The target is a bacterial protein described as the cytotoxic translational repressor of a toxin-antitoxin stability system. Its binding site combines a helical surface with neighboring strands, and the binder is a nanobody.

Target sequence: MSQGNPPYAVVLTRAAARGLSKLPKKDLERILAKAQGLEDNPRPRGVEKLTDRGERYRIRSGDYRIVYLIDDEERLVEIETIGNRRDVYRE

Starting nanobody: QLQLVESGGGLVQAGGSLRLSCTASGFDGGSGWFRQGPGKEREFVASILSIIEYTYYADSVKGRFTISRDNAKNTLYLQMNSLKSEDTAVYYCAAGDESYLRLRGGGAYWGKGTRVTVSS

Backbone model:
């Protein structure tokens, strides 16, 4: 049984929220469940840290990627983007 | 300035129902309900992400409470059915930050609360 610290608050930028609004319903539900899980564990198995020194992270759900920041002092997860792997450019 | 005003609380017997309202003035209305029982910390009850029409509920209220929103009236509702004594609390309406949407709503602005007492 998990005991512990208060859960993290998960927030979305307006851009991330608009990204969610464009998803098919089954994908939306899966992505929201993944994002909600960050409240209890902001660094789940398989998470990828994206910078040498930032607190920016990426997780995957099917063909989608969720990019977010963690602030451990404020216990806050800020989701910056949600996007399809095929639509994301890396620059 | 955003102001949130809760109403609809009162005394009700176990098994009864109440409907809470939260009327907002300002930019956004409320997006979530929280409650604080005697001697307890404030806890999440329900929230709605209106942009994607998605609702969240605490496990303790699922199936009994329903959150809804009338955007034209800038009013948030909480329909509470099958009330139990453990639902006794001050219920707070909450609204998020202008810049961000909280996944479970609330956080930045709070009303003064409306008291719900469920008698056995």
């Amino acid at each position: 049984m998990s005991q512990g610290n208060p859960p993290y608050a998960v927030v979305l930028t307006r851009a991330a929220a608009r990204g969610l609004s464009k998803l098919p319903k089954k994908d939306l539900e899966r992505i929201l469940a993944k994002a909600q899980g960050l409240e209890d564990n902001p660094r789940p198995r398989g998470v990828e840290k994206l910078t040498d020194r930032g607190e920016r992270y990426r997780i995957r759900s099917g063909d989608y990627r969720i990019v977010y920041l963690i602030d451990d002092e404020e216990r806050l997860v800020e989701i910056e983007t949600i996007g399809n792997r095929r639509d994301v450019y890396r620059e | 300035q955003l102001q949130l005003v809760e109403s609809g609380g009162g005394l009700v017997q176990a098994g009864g129902s109440l409907r809470l309202s939260c009327t907002a003035s300002g930019f956004d209305g409320g997006s979530g309900w929280f409650r604080q029982g005697p001697g307890k910390e404030r806890e999440f009850v329900a929230s709605i992400l209106s942009i994607i029409e998605y609702t969240y509920y605490a496990d303790s209220v699922k199936g009994r409470f329903t959150i809804s929103r009338d955007n034209a009236k800038n009013t948030l509702y909480l329909q509470m059915n099958s009330l139990k004594s453990e639902d006794t609390a001050v219920y707070y309406c909450a609204a998020g930050d202008e810049s961000y949407l909280r996944l479970r709503g609330g956080g930045a602005y709070w009303g003064k609360g409306t008291r719900v007492t469920v008698s056995s």

Numbering is sequential along each chain, not by an antibody scheme. All structures and binding outcomes here are computed, and none has been measured.

At the start, binder Ile52, Tyr54 and Tyr56 rest on the target's helices. The binder loop from Glu98 to Arg104 follows the target strand carrying Val10 and Leu12.

## Mutant 1: Y54N/D97P

Problem: Would you expect Y54N/D97P to help this binder engage the target?

Solution: No, it is predicted to hinder engagement. Binder Tyr54 lies against target Leu32, while binder Asp97 grazes target Arg14. The mutant cannot be placed reliably. Asparagine offers less nonpolar surface and proline restricts the backbone, so either could be responsible.

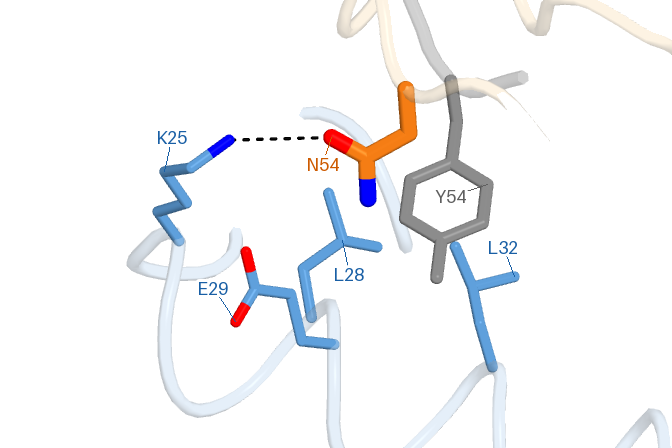
Y54N, with the old side chain gray, the new one orange, and target Lys25, Leu28, Glu29 and Leu32 blue. Dashes in these pictures mark polar contacts in a single prediction; the text counts only contacts that most of the models share.

## Mutant 2: I52T/R104K

Problem: Does I52T/R104K give better affinity than the running best has?

Solution: No, predicted affinity is about equal. Binder Ile52 touches target Leu20, Ser21, Leu28 and Leu32, whereas the smaller threonine reaches only Leu20. Binder Lys104 preserves the salt bridge to target Glu39 and adds contact with Gln36, and binder Leu103 picks up target Leu12. Gains and losses may cancel.

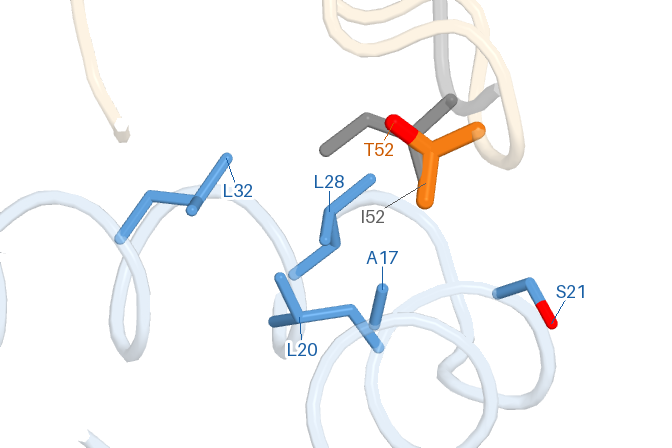
I52T among target Leu20, Ser21, Leu28 and Leu32.

## Mutant 3: L101Y/L103D

Problem: Suppose L101Y/L103D were introduced. What would happen to binding?

Solution: It is predicted to weaken. Binder Leu101 and Leu103 form backbone hydrogen bonds with target Leu12 and Val10, respectively, and the mutant has no dependable pose. Aspartate may suffer beside the nonpolar target Val10, though tyrosine's bulk could also matter.

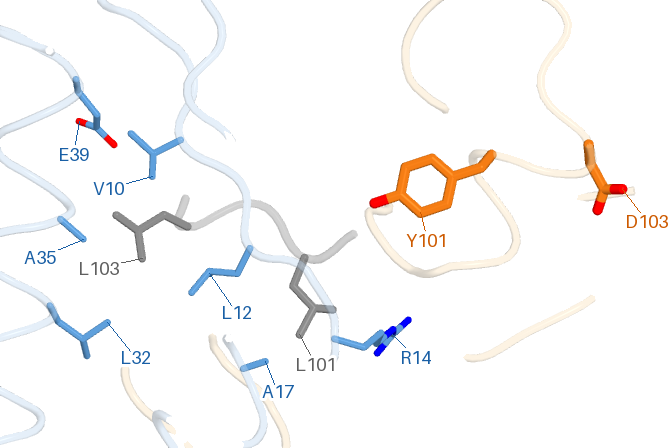
L101Y/L103D overlaid on the earlier pose, near target Val10, Leu12 and Arg14.

## Mutant 4: S99D/L103E

Problem: Does S99D/L103E improve complementarity at the interface?

Solution: No, modelled binding worsens. Binder Ser99 only brushes target Arg14, while binder Leu103 sits against target Val10 and Gln36. The new contacts are uncertain, but burying a charge in leucine's place is again a plausible cost.

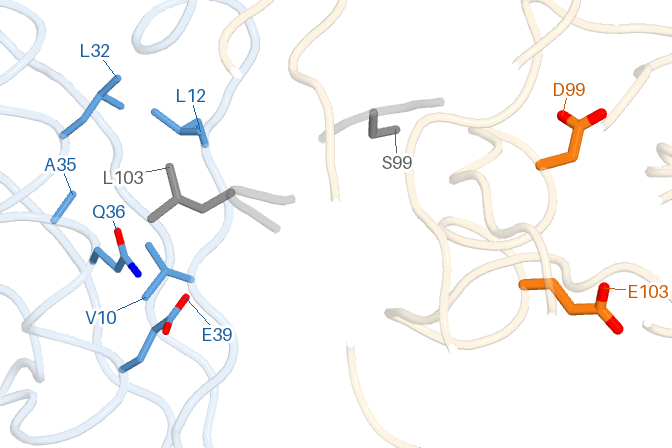
S99D/L103E on the earlier pose, with target Val10, Leu12 and Gln36.

## Mutant 5: E98D/R104P

Problem: Does the E98D/R104P variant enhance binding?

Solution: No, it reduces predicted binding, and no clear pose emerges. Binder Glu98 makes a backbone hydrogen bond to target Arg14, and binder Arg104 pairs with target Glu39. Aspartate retains glutamate's charge, but proline cannot form a salt bridge and may distort the loop.

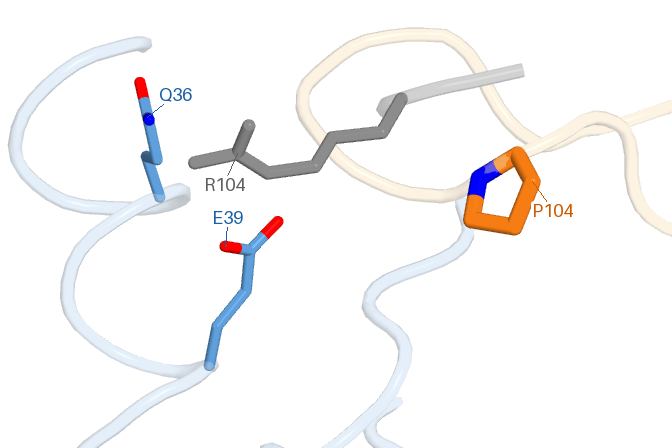
R104P on the earlier pose, beside target Gln36 and Glu39.

## Mutant 6: Y54R/L101D

Problem: Would you expect Y54R/L101D to help engagement?

Solution: No, it is expected to hinder it. Binder Tyr54 covers target Leu32, and binder Leu101 leans on target Arg14. Both become charged, which may sacrifice nonpolar packing. Aspartate could pair with arginine in principle, but no trustworthy pose supports that.

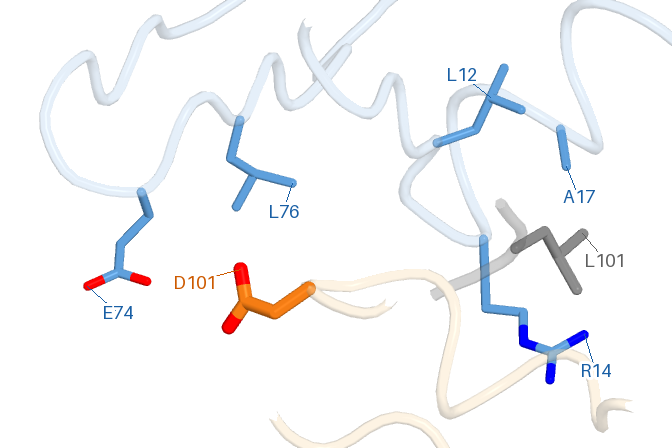
L101D on the earlier pose, near target Leu12, Arg14 and Ala17.

## Mutant 7: Y100R/L103I

Problem: Does Y100R/L103I give better affinity than the running best has?

Solution: No, computed affinity is about equal. Binder Arg100 keeps tyrosine's contact with target Val11 but loses Thr13 and the hydrogen bond to Glu78. Binder Ile103 retains the backbone bond to target Val10 and trades Gln36 for Leu12 and Ala35. Binder Tyr56 also loses target Gln36. Another branched, nonpolar side chain seems acceptable at 103.

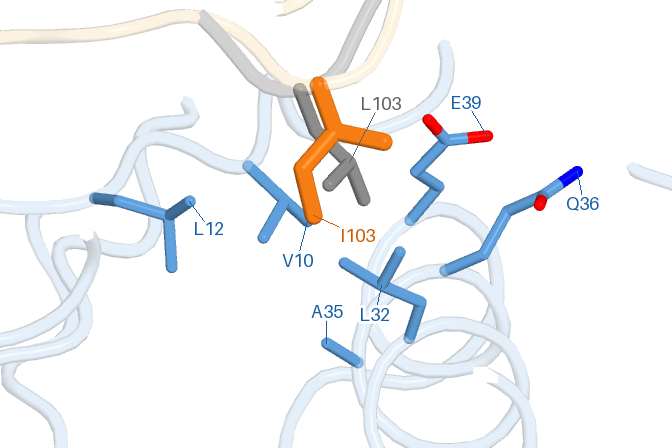
L103I beside target Val10, Leu12, Ala35 and Gln36.

## Mutant 8: L49I/Y54F

Problem: Suppose L49I/Y54F were introduced. What would happen to binding?

Solution: It is predicted to improve, and this mutant becomes the running best. Binder Phe54 keeps target Leu32 and adds Gln36. Binder Ile49 grazes target Leu12, where leucine made no lasting contact, and binder Leu103 now reaches that residue too. Shedding tyrosine's hydroxyl may suit this largely nonpolar patch, but neither swap is tested alone.

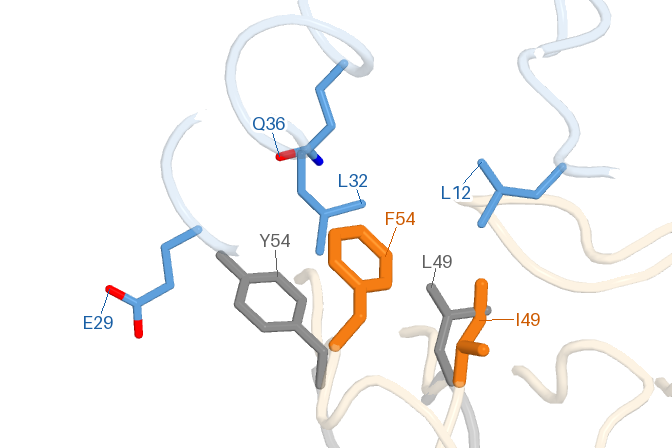
L49I/Y54F with target Leu12, Leu32 and Gln36.

## Mutant 9: S99K/L103R

Problem: Does S99K/L103R improve complementarity?

Solution: No, predicted binding worsens, and the placement becomes uncertain. Binder Ser99 skims target Leu12, Thr13 and Arg14, while binder Leu103 nestles among target Val10, Leu12, Ala35 and Gln36. That mostly greasy pocket appears to welcome positive charge no more than negative, although the lysine may contribute.

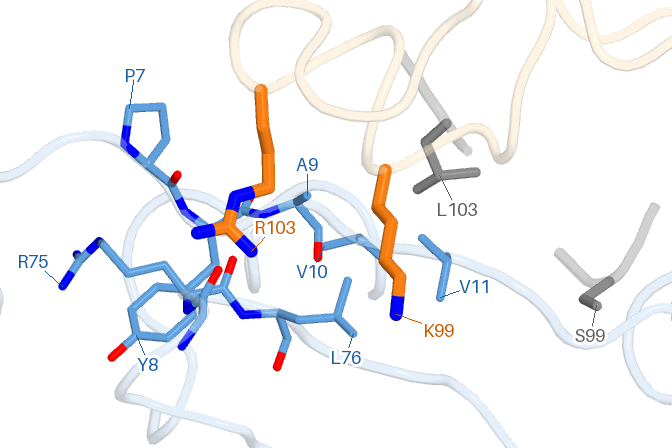
S99K/L103R on the earlier pose, with target Ala9, Val10, Val11 and Leu76.

## Mutant 10: L101K/L103G

Problem: Does the L101K/L103G variant enhance binding?

Solution: No, it sharply reduces predicted binding. Both binder leucines bonded to the target strand are replaced, leaving no convincing pose. Glycine would vacate the pocket by target Val10 and may loosen the backbone, while lysine brings positive charge near target Arg14.

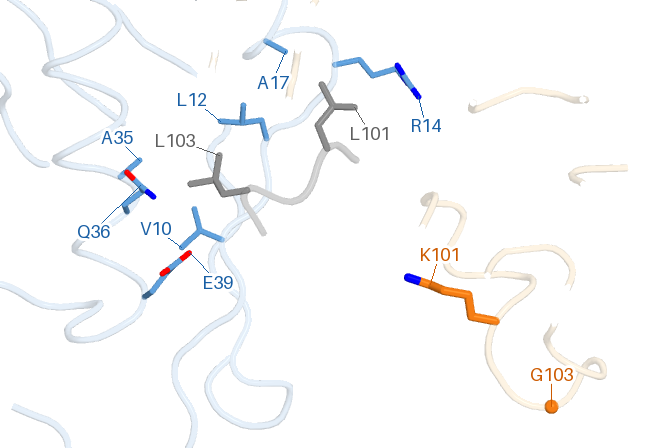
L101K/L103G on the earlier pose, near target Val10, Leu12 and Arg14.

## Mutant 11: D28T/R104P

Problem: Would you expect D28T/R104P to help engagement?

Solution: No, it is predicted to hinder it severely. Binder Asp28 and Arg104 form salt bridges with target Arg14 and Glu39, respectively. Neither replacement is charged, which may explain why the mutant finds no reliable placement.

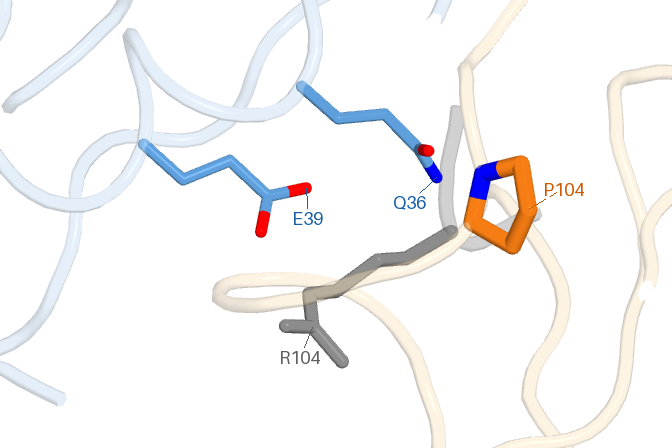
R104P beside target Gln36 and Glu39.

## Mutant 12: F54I/R102Q

Problem: Does F54I/R102Q give better affinity than the running best has?

Solution: No, predicted affinity is poorer. Binder Gln102 touches target Val11 as arginine did. Binder Ile54 keeps target Leu32, but target Gln36 loses both it and binder Leu103 while gaining binder Arg104. An aromatic ring may span this helix better, though the charge lost at 102 could also count.

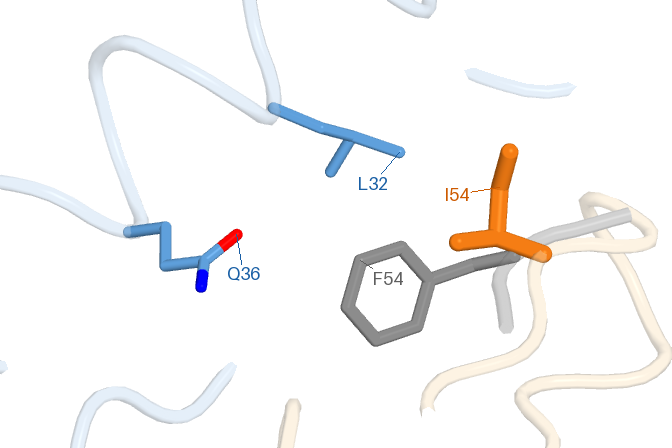
F54I against target Leu32 and Gln36.

## Mutant 13: I51V/R104Y

Problem: Suppose I51V/R104Y were introduced. What would happen to binding?

Solution: It would be expected to weaken. Binder Ile51 rests on target Ala17, which the shorter valine may struggle to reach. Tyrosine cannot reproduce binder Arg104's salt bridge to target Glu39. Without a firm pose, both explanations remain tentative.

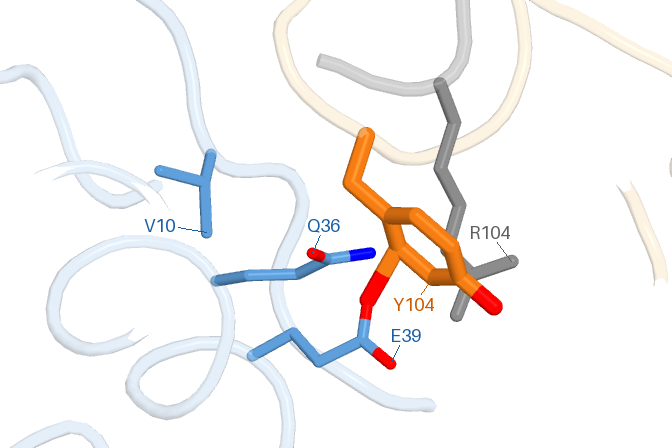
R104Y near target Val10, Gln36 and Glu39.

## Mutant 14: I51H/E98W

Problem: Does I51H/E98W improve complementarity?

Solution: No, modelled binding worsens greatly, and the new contacts are unresolved. Histidine is more polar than binder Ile51 and may suit target Ala17 poorly. Tryptophan may crowd the spot where binder Glu98 bonds to target Arg14.

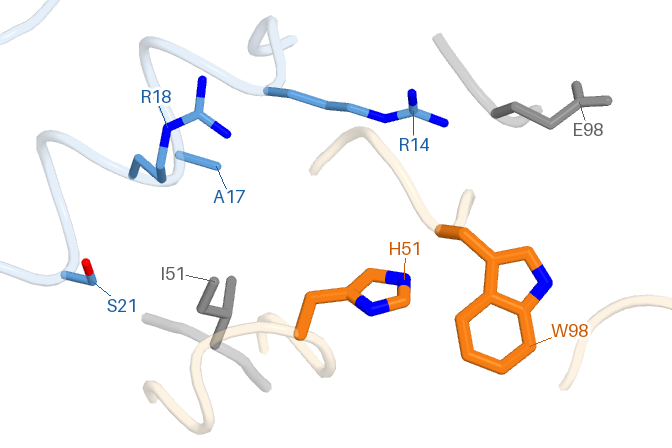
I51H/E98W with target Arg14, Ala17, Arg18 and Ser21.

## Mutant 15: D97Y/E98W

Problem: Does the D97Y/E98W variant enhance binding?

Solution: No, predicted binding falls steeply, with no credible pose. Binder Asp97 and Glu98 both lie by target Arg14. Trading two acids for large rings may remove favorable charge and crowd the loop.

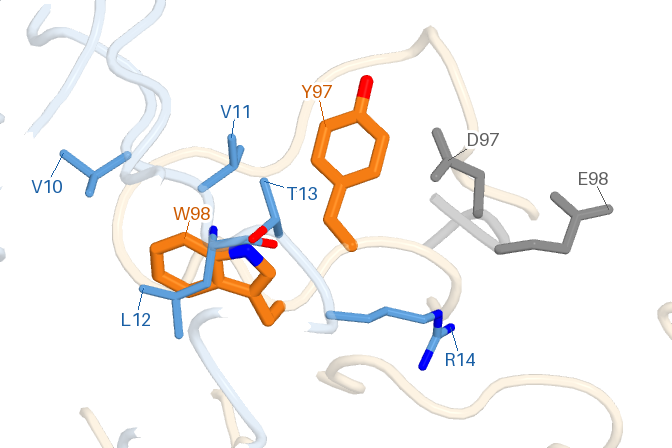
D97Y/E98W on the earlier pose, along target Val10 through Arg14.

## Mutant 16: E53G/S99F

Problem: Would you expect E53G/S99F to help engagement?

Solution: Yes, it is predicted to help greatly, making this the running best. Where binder Ser99 made only glancing contact, Phe99 lies against target Leu12, Arg14 and Ala17 and bonds to Leu12's backbone.

The pose shifts. Binder Leu101 now packs against target Val10 and bonds to its backbone, and binder Tyr100 gains target Ala9 while losing Thr13 and the bond to Glu78. Binder Glu98 releases target Arg14, and binder Gly53 lacks glutamate's salt bridge to target Lys25. The new ring plausibly anchors this arrangement, but glycine's flexibility may help it form.

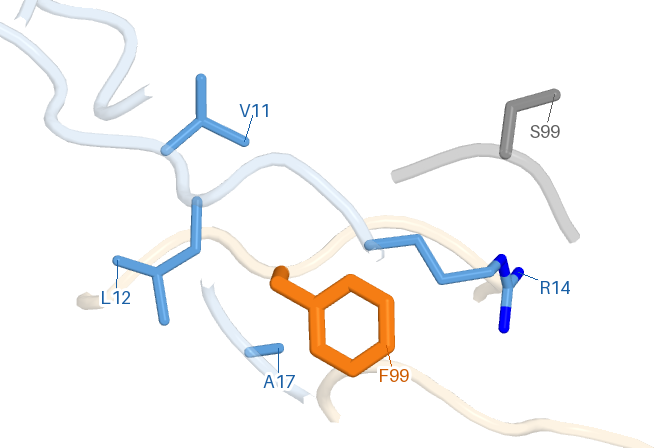
S99F with the old binder overlaid on the new pose, beside target Val11, Leu12, Arg14 and Ala17.

## What this target wants

The best design overall carries L49I/E53G/Y54F/S99F. It is predicted to bind far better than the start, with a confidently modelled interface.

Final nanobody: QLQLVESGGGLVQAGGSLRLSCTASGFDGGSGWFRQGPGKEREFVASIISIIGFTYYADSVKGRFTISRDNAKNTLYLQMNSLKSEDTAVYYCAAGDEFYLRLRGGGAYWGKGTRVTVSS

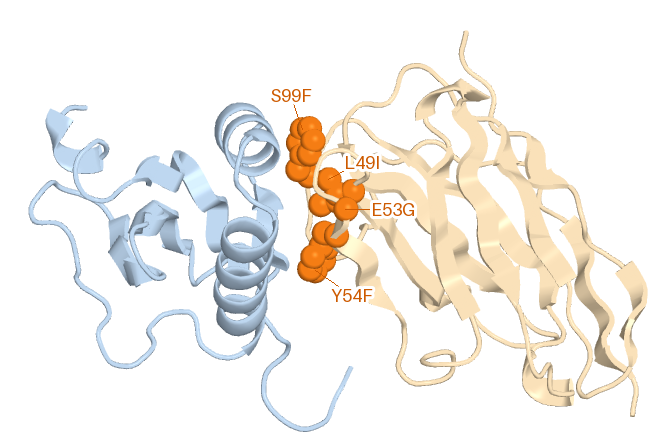
The final complex, with the target pale blue, the binder pale orange and side chains that differ from the start as orange spheres.

The predictions favor nonpolar cover for the target's helices: binder Ile51 on target Ala17, binder Ile52 among target Leu20, Leu28 and Leu32, and the binder's aromatic Phe54 and Tyr56 at target Gln36. Binder Asp28 supplies an acidic partner for target Arg14.

Along the strand, they favor backbone hydrogen bonds to target Leu12 and Val10 from residues with sizeable hydrophobic side chains. Binder Phe99 and Leu101 finally fill those roles, with Tyr100 between them covering target Ala9 and Val11. Binder Leu101 inherits Leu103's pocket, and binder Arg104 now rests on target Ala9 instead of Glu39, so the earlier preferences for a hydrophobe at 103 and a positive charge at 104 may depend on the pose.

Because every swap came paired, the cautions are inferences. The predictions argue against charge or glycine in the pocket by target Val10, proline at binder position 104, and bulky rings in place of binder Asp97 and Glu98.